Biochemist: What is the starting design, and how does it sit? The target is acylphosphatase from an uncultured Roseobacter species: MTCGAILTLTGQLSAESALPWIHHRGQLLNLAGWVRREDDQTIRMALAGPEPLIEAMEIACSLGPGDVLVDTITRARHTFDEKPDTFVML

The binder is a nanobody, numbered sequentially rather than by an antibody scheme: EVQLVESGGGLVQPGGSLRLSCAASGYTFSIYANGWYRQAPGKGREFVAAISTSGTTLYADSVKGRFTISRDNSKNTVYLQMNSLRAEDTAVYYCAAVKLGPPNIKYWGQGTQVTVSS

Backbone model:
């Protein structure tokens, strides 16, 4: 069963390594969707995949890459217009 | 009061094995996910492994195939089995507990030293 979610990470997220790190985690989990930096304090992603893998992604982001602090993650239900089959960095 | 107490660190030769334990208390263990991260001297914090409440595991590339995260709800304990250790695995290893929101809650341990040296 494929679920759709938007995760919004808020914190001290300016490190250049953060977005590639998060992108790589989503690929390893075989999730689909996208990830992008909104600003130095916000990264957003849309994820499509099984709920346990979306949960694992949320946990990994909460622990975070080494040079960032993730203060909060919010999660919202998301419906994709077209089912994604890759995880892209925007 | 929440406590995460790591143990099992030490000095080991390359190719050796160690098993880290993280004893948890002061919260409902079964509703938190767990993770391990590490920090080598002069380096930033590095994600090592995570396990969700449903048992889904996730590993850093550098440790995949060599390290195994697990947990035992009956003992409120998280484990990291580390095999085929290399010098670059030398670091202080920290246990973490994460409850996904709302609210998001994170707890961190004090760390245990792992040194891989010939």

Structural biologist: Every structure and outcome here is computed, with no experiment behind it. The nanobody lies mainly against target helices. Its A33, V98 and L100 cover target E58, I59 and L63, while N104 and K106 in CDR3 hydrogen-bond to the target backbone. CDR2 reaches target E55, L29 and R25, and framework F47 rests on target W21 and L63.

Biochemist: How does the first candidate, T56G, fare?

Structural biologist: Computed binding goes down sharply. This CDR2 threonine only brushes target P52, L53 and A56, and glycine still grazes P52 and A56. Contacts form elsewhere, but binder Y59 loses its backbone hydrogen bond to target R25. Glycine may loosen the loop. The starting design remains the incumbent, the one each mutation builds on.

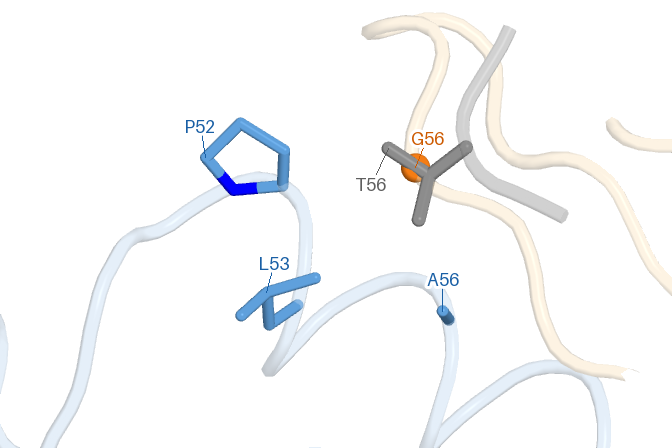
T56G beside target P52, L53 and A56, with the old side chain gray, the new one orange and target residues blue. The close-ups each come from a single predicted structure, whose polar contacts are dashed; the text goes by what most predictions agree on, which may be fewer bonds.

Biochemist: What about V98K in CDR3?

Structural biologist: It sends computed binding far down. Valine rests against target L63, whereas the lysine candidate has no reliable pose. Burying a long, charged side chain beside that leucine is probably costly.

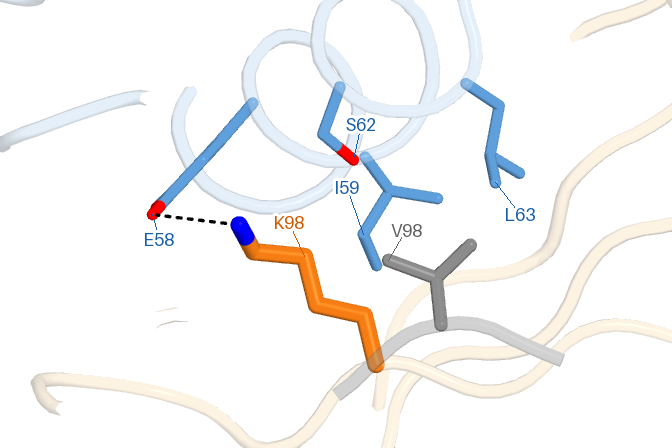
V98K with target E58, I59, S62 and L63.

Biochemist: And S52M in CDR2?

Structural biologist: Computed binding drops steeply. Serine lightly touches target E55 and I59, and with methionine the nanobody cannot be placed confidently. There may be room here only for something small.

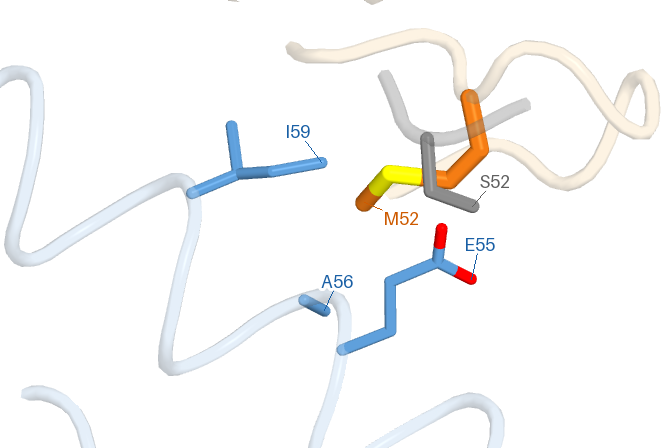
S52M near target E55, A56 and I59.

Biochemist: What does L100Y do in CDR3?

Structural biologist: It brings a large fall in computed binding. Leucine lies across target E58 and I59, while tyrosine leaves the binding arrangement uncertain. Its broad, rigid ring may fit poorly against this helix.

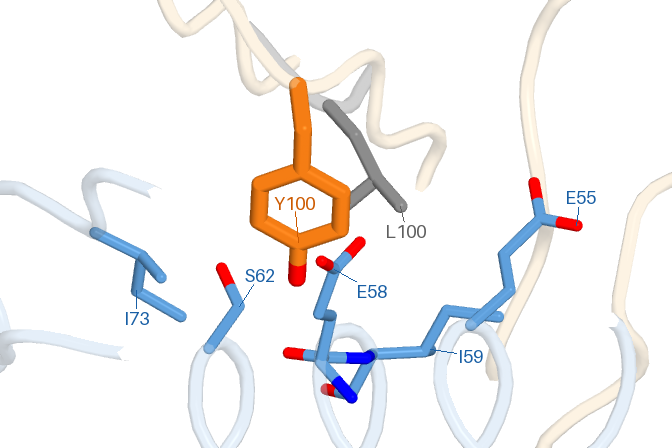
L100Y among target E55, E58, I59, S62 and I73.

Biochemist: How about L100V?

Structural biologist: Computed binding goes down. Valine keeps leucine's partners and adds target I73, but other contacts rearrange. Binder N104 trades its hydrogen bond to target I73 for bonds to V70 and D71, binder K106 loses target V70, and binder F47 leaves target L63. The shorter, branched side chain may seat the loop less favorably.

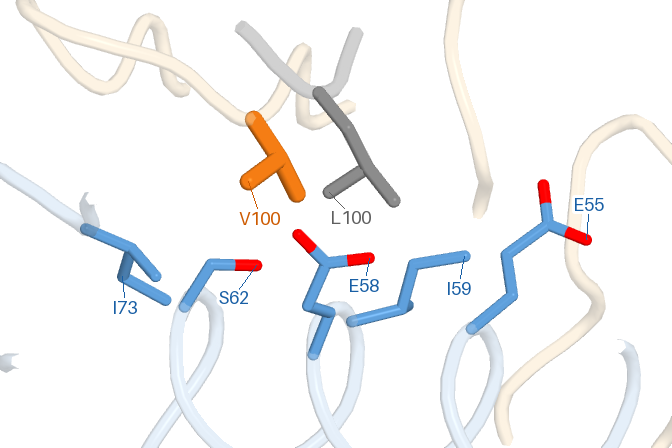
L100V with target E55, E58, I59, S62 and I73.

Biochemist: What happens with T53N in CDR2?

Structural biologist: Computed binding holds about level, so the incumbent stays. Threonine hydrogen-bonds to target E55, and asparagine makes no lasting target contact. That suggests the bond contributes little overall.

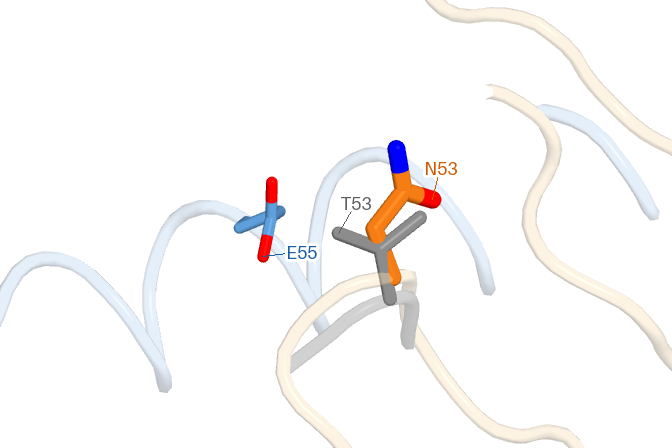
T53N beside target E55.

Biochemist: And N104I in CDR3?

Structural biologist: That lowers computed binding. Asparagine hydrogen-bonds to the backbone of target I73. Isoleucine touches target S62 and the strand from V70 to I73, but its side chain cannot make that bond. Binder F47 also loses target L63, and binder Y59 loses target R25. The wider packing apparently fails to compensate.

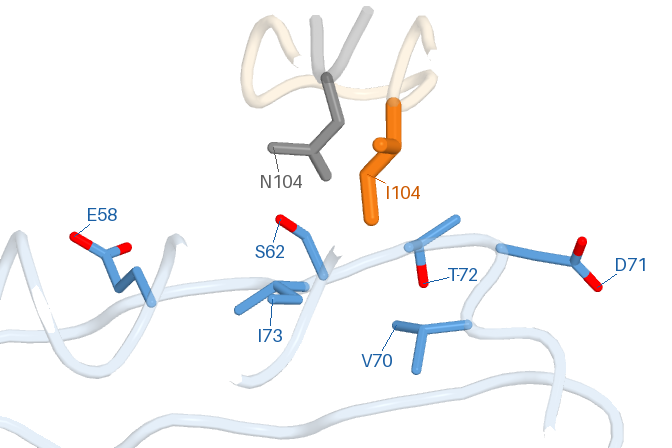
N104I with target E58, S62 and V70 through I73.

Biochemist: Where does L100I land?

Structural biologist: Below the incumbent in computed binding. Isoleucine keeps target E58 but exchanges I59 for I73, and binder V98 comes off target L63. As with valine, branching next to the backbone may suit this position poorly.

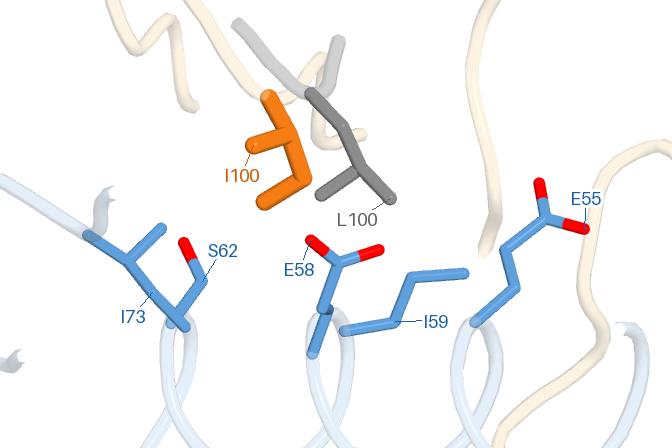
L100I among target E55, E58, I59, S62 and I73.

Biochemist: What comes of T53D?

Structural biologist: Computed binding goes down a long way, and no dependable pose emerges. Aspartate replaces a hydroxyl bonded to target E55 with a negative charge. Since neutral, similarly sized asparagine is tolerated, repulsion is the likely cause.

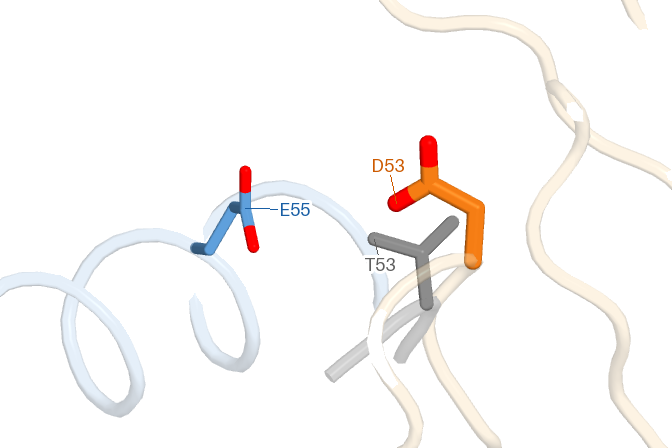
T53D near target E55.

Biochemist: How does V98N compare?

Structural biologist: The loss in computed binding is large. Valine's contact with target L63 gives way to a complex with no trustworthy arrangement. Both lysine and uncharged asparagine fare badly, which points to a need for nonpolar surface here.

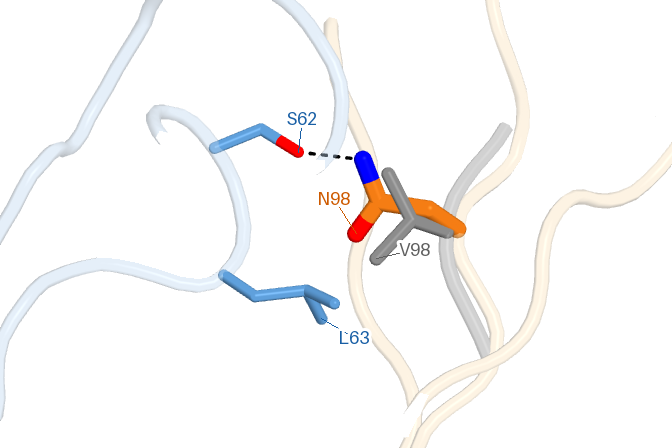
V98N beside target S62 and L63.

Biochemist: What about T53L?

Structural biologist: Computed binding goes up, making this candidate the incumbent. Leucine gives up the hydrogen bond to target E55 and only skims E55 and I59. Those sparse contacts do not explain the gain.

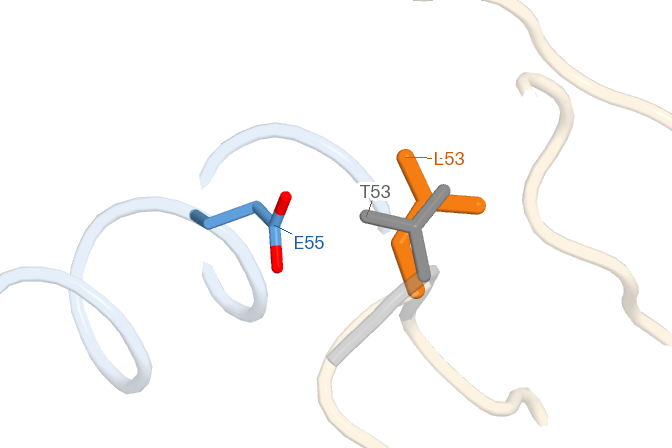
T53L with target E55.

Biochemist: With T53L carried forward, what does N104S do?

Structural biologist: It takes computed binding down. Asparagine both lies against target I73 and bonds to its backbone, while serine merely grazes target S62, T72 and I73. Binder D61 also loses its packing against target H24. Serine is polar, but seems too short to hold the strand.

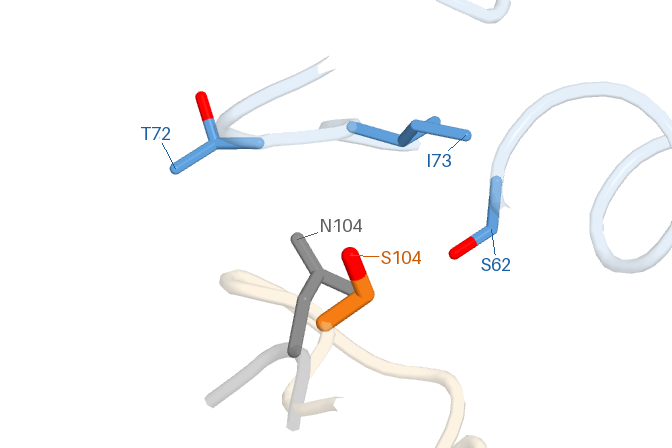
N104S near target S62, T72 and I73.

Biochemist: And L100E?

Structural biologist: Computed binding falls heavily. Glutamate loses leucine's contact with target I59 and sits against target E58, bringing two negative charges together. That repulsion probably outweighs new contacts from binder S52 to target E55 and binder V98 to target I59.

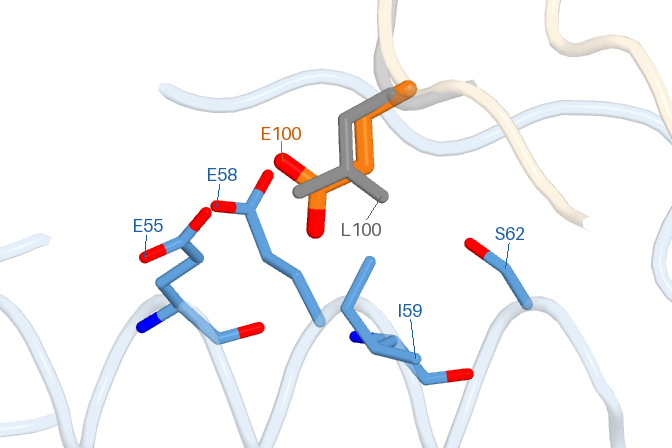
L100E among target E55, E58, I59 and S62.

Biochemist: What does K106F do in CDR3?

Structural biologist: Computed binding goes far down. Lysine hydrogen-bonds to the backbone of target S62 and V70, and the phenylalanine candidate finds no convincing pose. The ring cannot donate those bonds, so the loop probably loses an anchor.

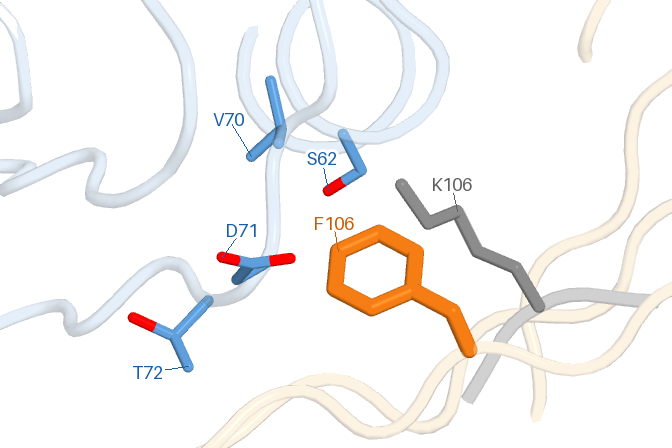
K106F near target S62, V70, D71 and T72.

Biochemist: How does L100I behave alongside T53L?

Structural biologist: Here too, computed binding goes down. Isoleucine now keeps target E58 and I59 and adds I73, while binder S52 and S54 pick up target E55. The contacts give no clear reason for the decline, though it agrees with the earlier isoleucine and valine results.

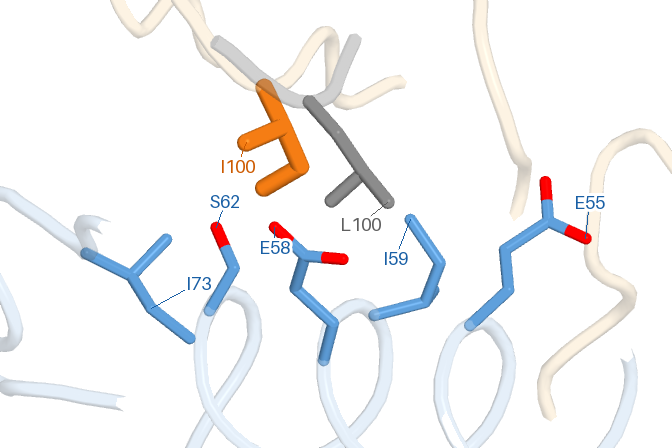
L100I with target E55, E58, I59, S62 and I73.

Biochemist: What happens with L100R?

Structural biologist: Computed binding rises, and the mutation joins T53L in the incumbent. Arginine preserves leucine's packing against target E58 and I59, extends to E55 and forms a salt bridge with E58. Binder S52 and the backbone of binder L53 also gain hydrogen bonds to target E55. The positive charge of target R75 is close, but the contrast with glutamate suggests that the acidic neighbors matter more.

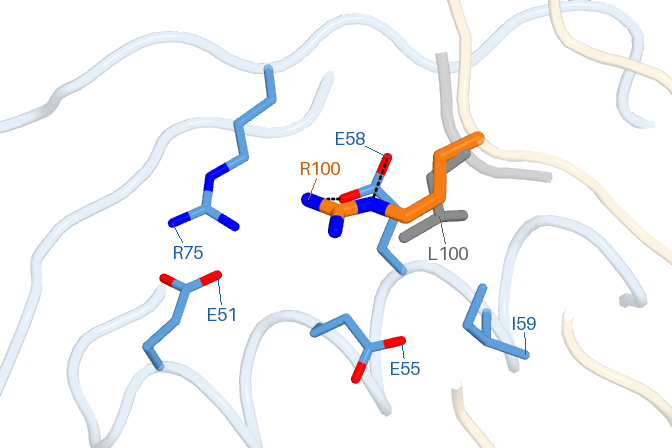
L100R with target E51, E55, E58, I59 and R75.

Biochemist: How does L58M in CDR2 fare?

Structural biologist: It moves computed binding up and is kept. Leucine touches target L29, and methionine retains that contact while also reaching target A56. Binder V98 gains contact with target S62 as well. The flexible, unbranched chain may fit this nonpolar patch more closely.

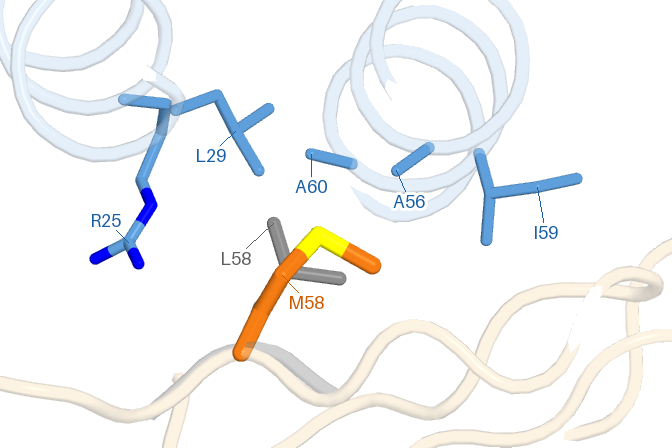
L58M among target R25, L29, A56, I59 and A60.

Biochemist: Which design is best overall?

Structural biologist: T53L/L58M/L100R, which has a confidently predicted interface and computed binding far above the start: EVQLVESGGGLVQPGGSLRLSCAASGYTFSIYANGWYRQAPGKGREFVAAISLSGTTMYADSVKGRFTISRDNSKNTVYLQMNSLRAEDTAVYYCAAVKRGPPNIKYWGQGTQVTVSS

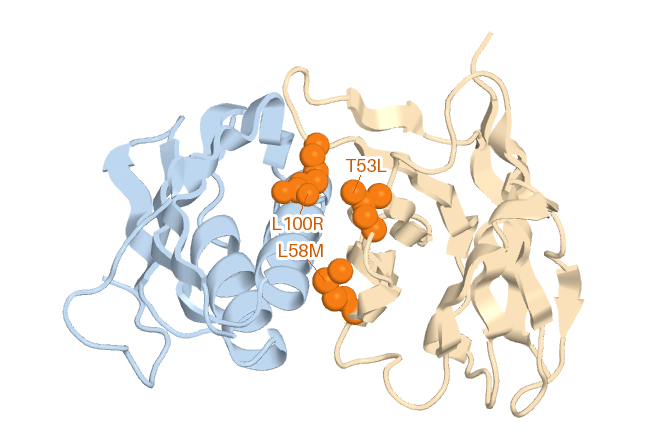
The whole final complex, with the target pale blue, the binder pale orange and the T53L/L58M/L100R side chains as orange spheres.

Biochemist: So what does this target want from a binder?

Structural biologist: The predictions favor nonpolar cover for target I59 and L63, supplied by binder A33 and V98. Beside that, they favor arginine at binder position 100, long enough to pack while pairing with target E58. In CDR2 they prefer methionine at 58, spanning target L29 and A56, along with a small serine at 52, leucine at 53 and threonine over glycine at 56. Binder residues 52 to 54 surround target E55 with hydrogen bonds, while N104 and K106 supply polar side chains that reach the target backbone.

On the binder, they disfavor acids at 53 or 100, lysine or asparagine at 98, methionine at 52, and valine, isoleucine or tyrosine at 100. They also argue against giving up the hydrogen bonds at 104 and 106, even where a replacement touches more of the target.